Design review of a minibinder against bacterial sirohydrochlorin cobaltochelatase

Target sequence: MKKSLLVVAHGSRRQASNDEVRALTERVRAESNERFAAIECAFLELAEPSIPDGLERLIADGAAHITVLPYFLAAGRHVIEDIPEEVSTTQSKHPDVHIEIAPYLGTSETMPRLLLTMLADSAATSV

Starting binder sequence: SNEEEAYFARLDAMGNETIAYLRRAANTESIAELKEVLKELQALRGRVKAVAQDDGDSDNLFGFPSIAIEAVQMKISELEAAQQ

Here is the predicted structure of the unmutated complex.
Amino acid sequence: MKKSLLVVAHGSRRQASNDEVRALTERVRAESNERFAAIECAFLELAEPSIPDGLERLIADGAAHITVLPYFLAAGRHVIEDIPEEVSTTQSKHPDVHIEIAPYLGTSETMPRLLLTMLADSAATSV
Amino acid sequence: SNEEEAYFARLDAMGNETIAYLRRAANTESIAELKEVLKELQALRGRVKAVAQDDGDSDNLFGFPSIAIEAVQMKISELEAAQQ
């Protein structure tokens, strides 16, 4: 059974911001291809593809299990209400596909320590 | 447009403020200084919310000080535990 990942961002009028999400998705794909059959990104608004279009493309390519990962640092209205609503619409059209929504990126328990480690003067990376 | 560029420049500046507070927090062992940083981050998050628009740049900027607050709180808790 194929498992696919859809990275979902809000979208921005600043196209460079949308391109950063796309580039991140490419980097994730490069690091995780043995774990996922397909990895794509989609946007809630202001950029293409839309969430429904991204889901439909994965389904058309044979996905039977899709994980939606909200690329958000905080739980606002969009994470709590809008993304589930958009996903539910596509899910109802494809009852034989399982679409789940992962915890949003900002819930990663390693994130606070990562930030402090990256910004310490003793950090391994040049800043 | 000039208005969009000014908006994004303001968001970027607030992101840079968050980074500066995080760097200060990362490099101090003073609980008193960390508590001051925490107050400043909480105020900064309020300023971000006041200028935020409905787009991904504002959403991410709003979340960034929030995670920074968590990081500073975690460090304070660890230092307090180490003092007994």
């Amino acid at each position: 059974m194929k498992k696919s990942l859809l990275v979902v961002a809000h979208g921005s009028r600043r196209q460079a911001s949308n391109d950063e999400v796309r580039a991140l998705t490419e980097r994730v794909r490069a690091e995780s291809n043995e774990r996922f059959a397909a990895i794509e990104c989609a946007f809630l608004e202001l950029a293409e593809p839309s969430i429904p279009d991204g889901l439909e493309r994965l389904i058309a390519d044979g996905a039977a299990h899709i994980t939606v990962l909200p690329y958000f640092l905080a739980a606002g209205r969009h994470v709590i209400e809008d993304i589930p609503e958009e996903v539910s619409t596509t899910q109802s059209k494809h009852p034989d596909v399982h679409i789940e929504i992962a915890p949003y990126l900002g819930t990663s328990e390693t994130m606070p320590r990562l930030l402090l480690t990256m910004l310490a003067d003793s950090a391994a990376t040049s800043v | 447009s000039n208005e969009e560029e000014a908006y994004f420049a303001r968001l970027d500046a607030m992101g840079n403020e968050t980074i500066a507070y995080l760097r200060r927090a990362a490099n101090t062992e003073s609980i008193a200084e960390l508590k001051e940083v925490l107050k400043e981050l909480q105020a900064l998050r309020g300023r971000v919310k006041a200028v935020a628009q409905d787009d991904g740049d504002s959403d991410n900027l709003f979340g960034f000080p929030s995670i920074a607050i968590e990081a500073v709180q975690m460090k304070i808790s660890e230092l307090e535990a180490a003092q007994q």

Every structure and binding outcome here comes from prediction rather than measurement.

1. With tyrosine in place of Phe64, asparagine in place of Ile67 and tyrosine in place of Met74, the binder ranks far worse than the starting design. These helix 3 replacements give up packing against target Gly106, Met111, Arg113 and Leu115, and a new hydrogen bond to the target's Leu73 backbone apparently cannot compensate. The starting design remains the template, the running best on which each variant is built.

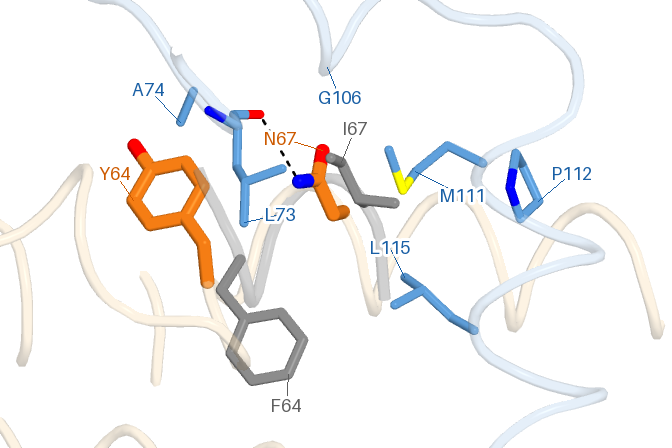
Replacements at binder Ile67 and Phe64 near target Leu73, Met111 and Leu115, with old side chains gray, new ones orange and target residues blue. In every panel, a dashed line is a polar contact in that particular model; the text goes by what most predictions agree on, which may be fewer bonds.

2. Glutamine in place of Asn27, with glycine in place of both Asp57 and Ala71, scores far below the template. The original residues hold the target at Leu119 to Asp121, around Arg14, and at Pro112 and Leu116, respectively. The variant cannot be placed reliably, so the costliest replacement is unknown.

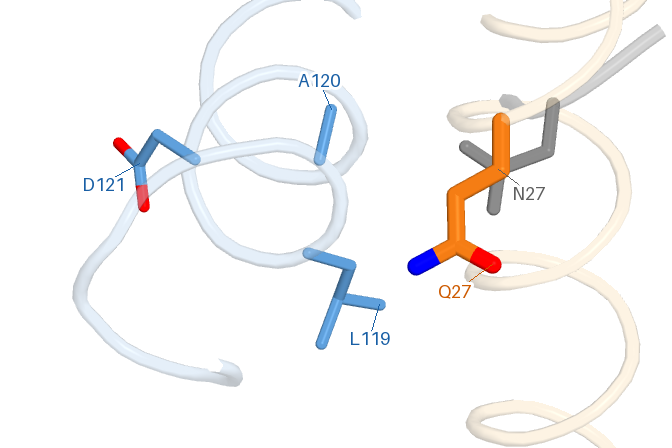
Glutamine in place of binder Asn27, near target Leu119, Ala120 and Asp121.

3. Serine in place of Ala25, glutamate in place of Asp54 and glutamine in place of Ala71 come out behind. Loop residue 54 loses its hydrogen bond to target His10, while binder positions 26 and 71 both lose target Leu116. Glutamine may be too large or polar for that hydrophobic seam.

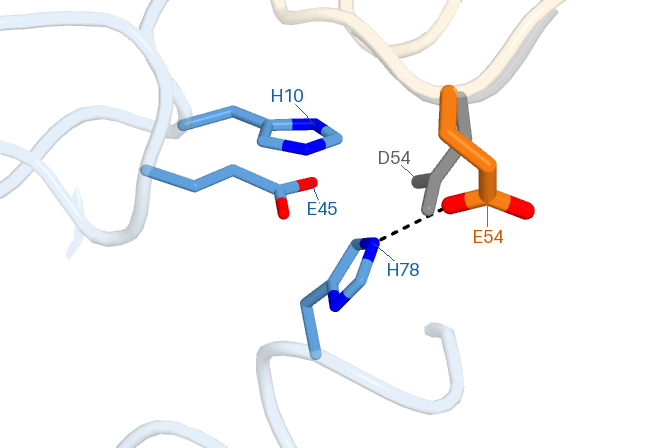
Glutamate in place of binder Asp54, near target His10, Glu45 and His78.

4. Glutamate in place of Asp57, threonine in place of Asp59 and glutamine in place of Asn60 rank better, and this variant becomes the template. Early in helix 3, Glu57 keeps the polar contacts with target Ser12, Arg14 and Ser17 and adds packing against Arg14. Thr59 trades target His10 for Phe72. Gln60 hydrogen-bonds to the target backbone at Tyr71 and Leu73, which asparagine hardly reaches. Longer side chains plausibly help, though no replacement is tested alone.

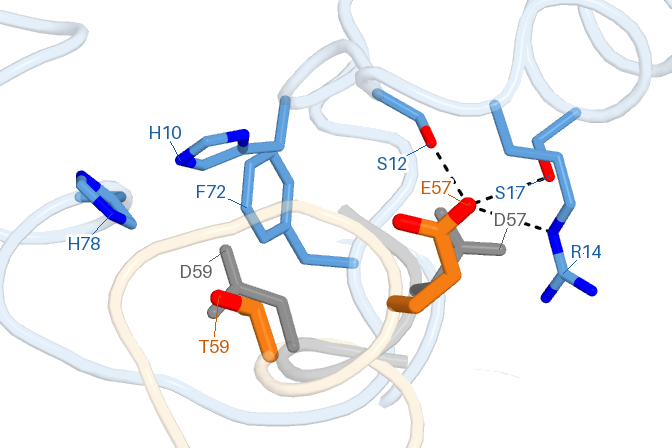
Replacements at binder Asp57 and Asp59, near target His10, Ser12, Arg14 and Phe72.

5. Lysine in place of Gly15 and isoleucine in place of Val51 leave the ranking about level and are not kept. Neither position, in helices 1 and 2 respectively, makes a lasting target contact before or after.

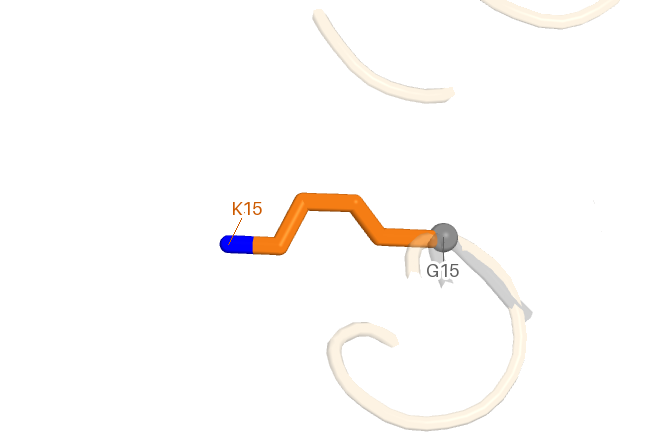
Lysine in place of binder Gly15, with no target residue close enough to draw.

6. Alanine in place of Glu57, arginine in place of Gln60 and lysine in place of Glu78 are expected to reduce affinity. Helix 3 loses its salt bridges to target Arg14 and Arg113 and its hydrogen bonds to the Tyr71 and Leu73 backbone. Added positive charge probably suits this arginine-rich surface poorly.

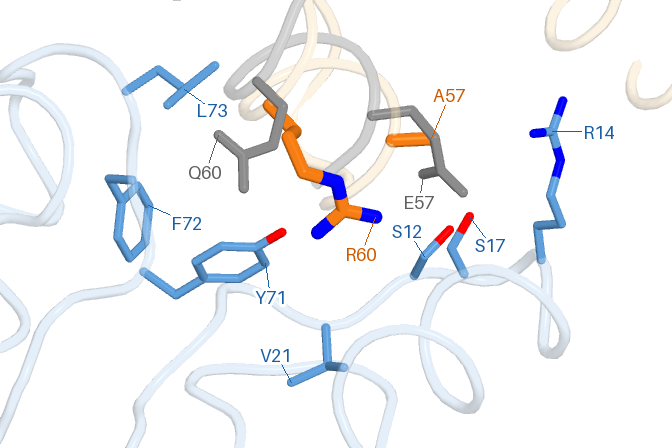
Replacements at binder Gln60 and Glu57, near target Arg14, Tyr71 and Leu73.

7. A variant with glutamate in place of Asp12, lysine in place of Asn27 and isoleucine in place of Lys75 ranks far worse. In the template, these positions pair with target Arg14, hydrogen-bond to Leu119 and Asp121, and rest against Leu116. No dependable pose emerges to show what survives.

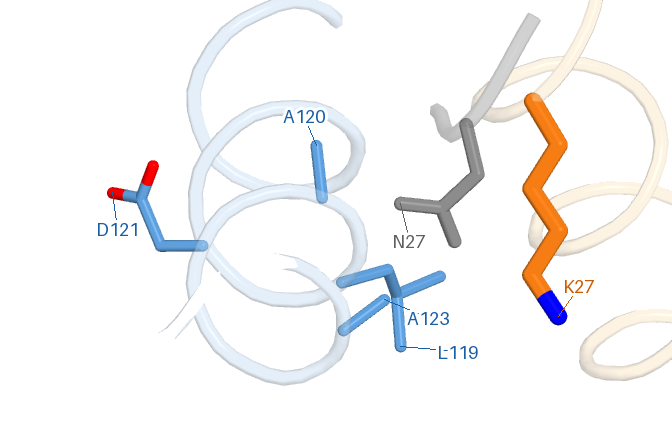
Lysine in place of binder Asn27, near target Leu119 and Asp121.

8. Valine in place of Ala25 with glycine in place of Asp55 scores below the template. Val25 gains packing against target Leu116, but binder Arg23 loses target Leu119 and binder Asp54 loses its hydrogen bond to target His78. Asp55 only grazes the target, so glycine may act by loosening the loop.

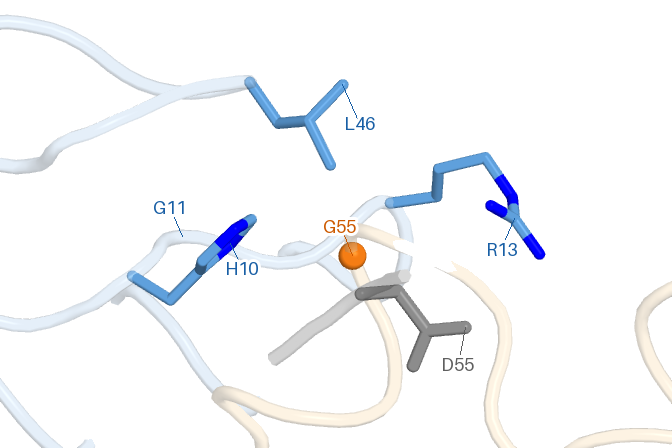
Glycine in place of binder Asp55, near target His10, Gly11 and Arg13.

9. Arginine in place of both Phe8 and Ala25 comes out far behind. In the template's helix 1, Phe8 lies against target Arg14 and Ala25 skims target Leu116. Repulsion from Arg14 is plausible, but the variant's pose is too uncertain to confirm it.

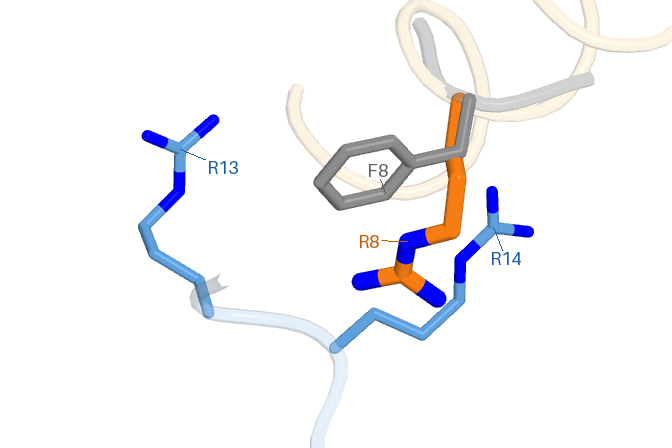
Arginine in place of binder Phe8, laid onto the template's pose near target Arg13 and Arg14.

10. Tyrosine in place of Phe8, asparagine in place of Asp12 and tryptophan in place of Glu78 are expected to reduce affinity sharply. Tyr8 stays against target Arg14 and adds a hydrogen bond to Arg13. However, binder positions 12 and 57 lose their salt bridges to target Arg14, and position 78 its bridge to Arg113, which likely outweighs that gain.

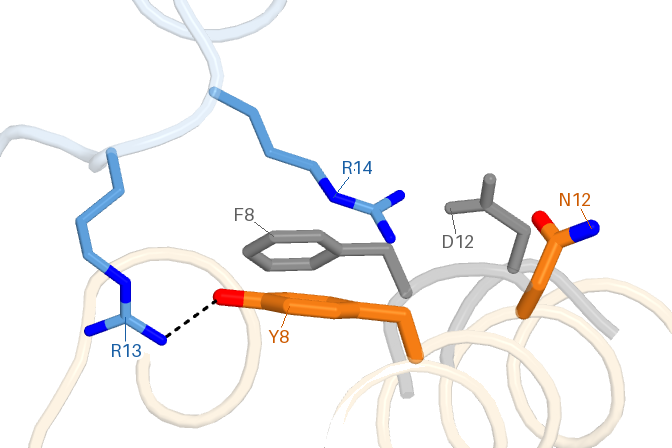
Replacements at binder Phe8 and Asp12, near target Arg13 and Arg14.

11. With glutamate in place of both Asp12 and Ala26, the binder scores far below the template. Ala26 normally nestles among target Leu116, Leu119 and Ala120, where a charge would probably be costly to bury. The variant has no trustworthy pose, and a disturbed bridge from position 12 to target Arg14 could also contribute.

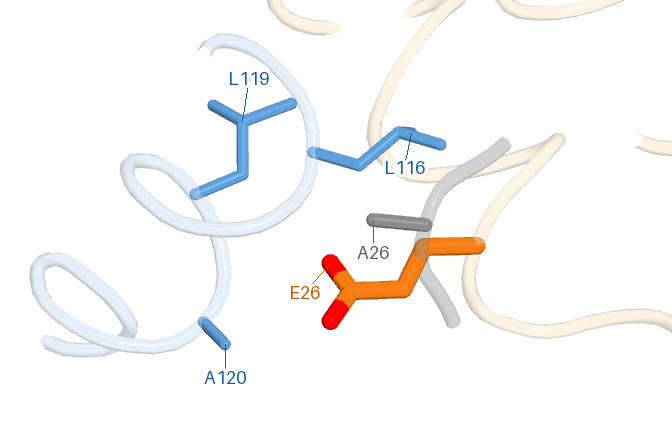
Glutamate in place of binder Ala26, near target Leu116, Leu119 and Ala120.

12. Serine in place of both Asp54 and Met74, with valine in place of Lys75, ranks worse. Ser54 bonds to target His10 but gives up the Arg77 salt bridge and the His78 hydrogen bond. The new helix 3 side chains seem too short to maintain packing against target Pro112, Arg113 and Leu116.

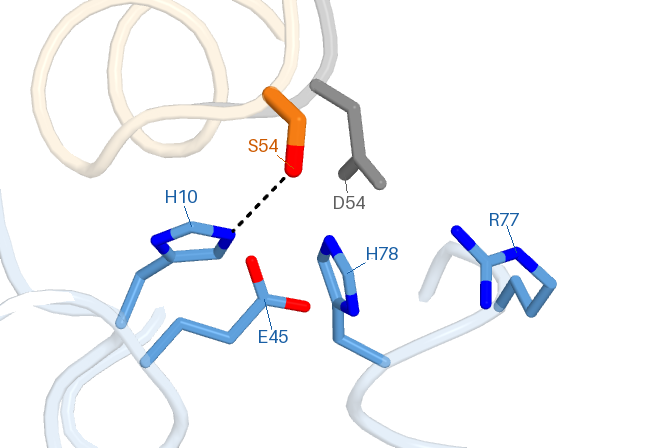
Serine in place of binder Asp54, near target His10, Arg77 and His78.

13. Tyrosine in place of Glu4 and methionine in place of Leu22 score about the same as the template, which stands. Tyr4 exchanges a salt bridge with target Arg13 for packing. Met22 keeps target Leu115 and Leu119 and adds Leu116, while binder Arg23 loses target Leu119. Gains and losses may cancel.

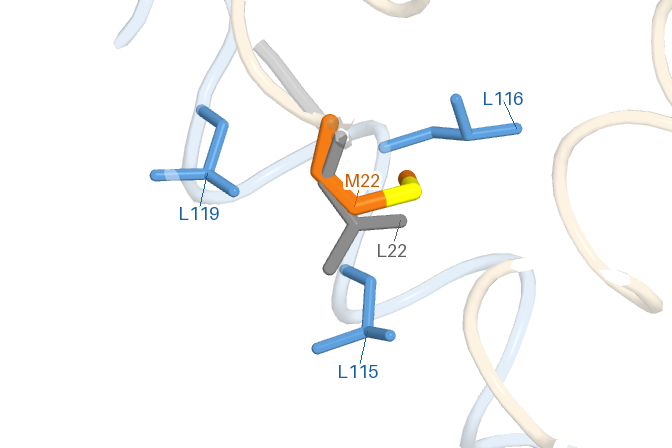
Methionine in place of binder Leu22, near target Leu115, Leu116 and Leu119.

14. Phenylalanine in place of Tyr7 and lysine in place of Leu22 fall far behind in the prediction. Tyr7 only brushes target Arg13, whereas Leu22 sits against target Leu115 and Leu119. A charge among those leucines is the likelier cause, although no reliable pose is available to check.

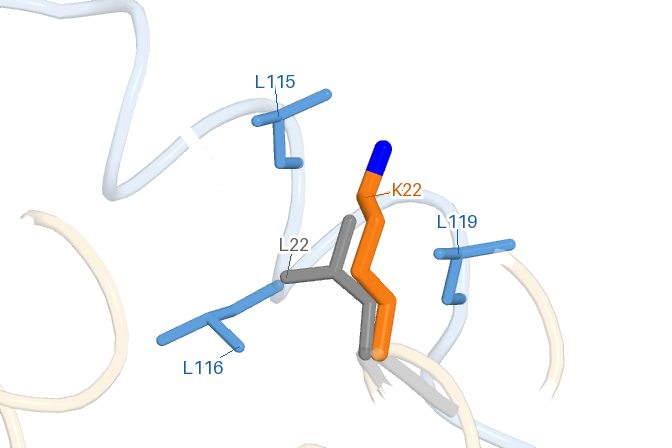
Lysine in place of binder Leu22, laid onto the template's pose near target Leu115, Leu116 and Leu119.

15. Glutamate in place of Gly56 with alanine in place of Glu57 is expected to reduce affinity. Position 56 loses its backbone hydrogen bonds to target His10 and Gly11, and position 57 lets go of target Ser12, Arg14 and Ser17. An acid one position earlier apparently cannot substitute.

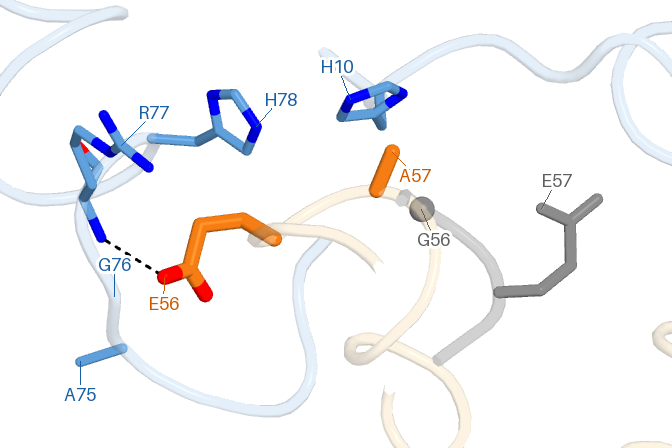
Replacements at binder Gly56 and Glu57 near target His10, Arg77 and His78, with the old binder laid onto the new pose.

16. Leucine in place of Ala26 and methionine in place of Glu57 rank far worse. Met57 keeps none of glutamate's contacts. Leu26 retains its partners, but binder Ile19, Arg23 and Asn27 lose contacts with target Leu119, suggesting that the added bulk displaces helix 1.

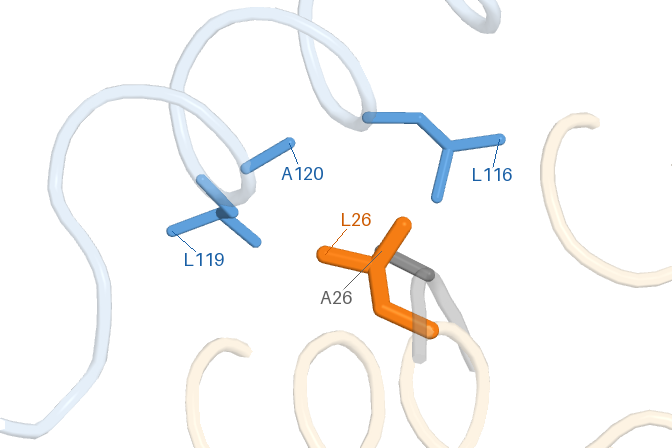
Leucine in place of binder Ala26, near target Leu116, Leu119 and Ala120.

17. Valine in place of Pro65 and glycine in place of Ala71 come out far ahead, and both enter the template. Position 65 has no stable target contact either way, and Gly71 touches target Pro112 and Leu116 less than alanine does, so their own contacts do not explain the gain. Elsewhere, binder Gln60 gains target Phe72 and binder Ile67 gains target Pro112, while hydrogen bonds around the binder loop rearrange. Removing proline may regularize helix 3, and glycine may let it settle closer, but the effects are not separated.

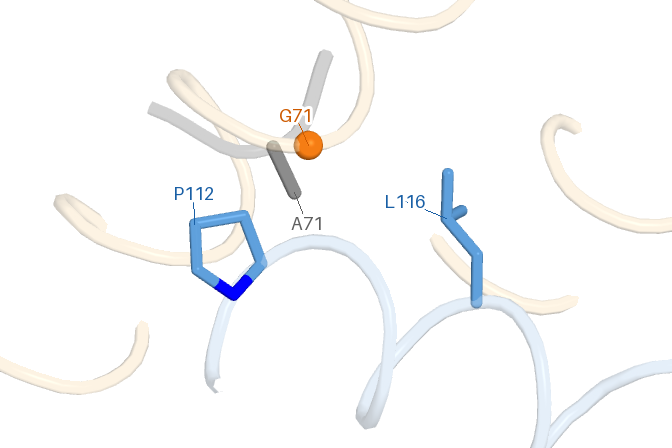
Glycine in place of binder Ala71, near target Pro112 and Leu116.

18. Asparagine in place of Asp54, leucine in place of Val72 and aspartate in place of Lys75 score far below the new template. Asn54 loses the salt bridge to target Arg77, and Leu72 stays at the margin. Asp75 pairs with target Arg113 but abandons Leu116, while binder Met74 shifts from target Arg113 to Pro112. The new charge pair apparently does not repay the losses.

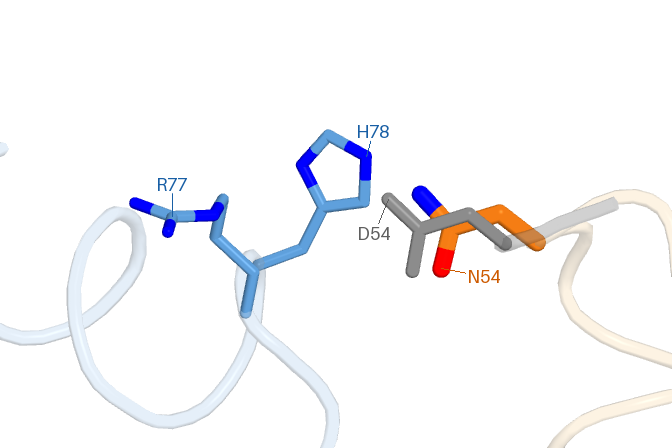
Asparagine in place of binder Asp54, near target Arg77 and His78.

The best design is variant 17, which carries Glu57, Thr59, Gln60, Val65 and Gly71. It ranks far better than the start and has a confidently predicted interface.

Final binder sequence: SNEEEAYFARLDAMGNETIAYLRRAANTESIAELKEVLKELQALRGRVKAVAQDDGESTQLFGFVSIAIEGVQMKISELEAAQQ

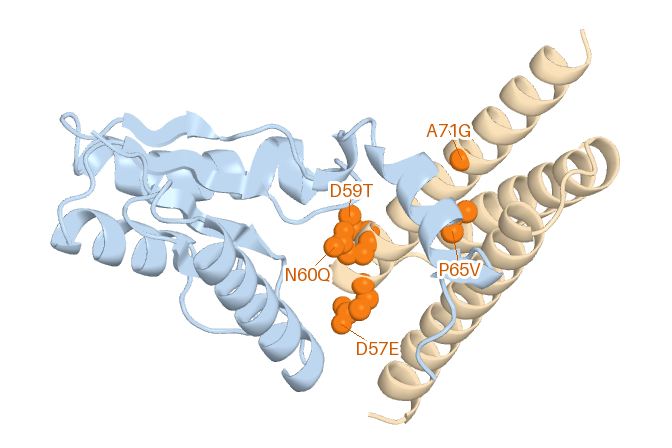
The final complex, with the target pale blue, the binder pale orange and side chains that differ from the start as orange spheres.

The predictions favor nonpolar cover for the target helix bearing Met111, Pro112, Leu115, Leu116 and Leu119. On the binder, that means leucine or methionine at 22, a small alanine at 26, Phe64, Ile67, and the long side chains of Met74 and Lys75. Glycine at 71 is favored together with valine at 65, although it also appears in a far worse variant that retains the proline.

Around that patch, they favor acids facing the target's arginines: binder Asp12 and Glu57 for Arg14, Asp54 for Arg77, and Glu78 for Arg113. Binder Phe8 adds packing against target Arg14, and the amides of binder Asn27 and Gln60 bond to the target backbone. They disfavor charge at binder positions 22 and 26, bulk at 26 and 71, and removal of those acids. Because every variant combines replacements, each single-position preference remains an inference.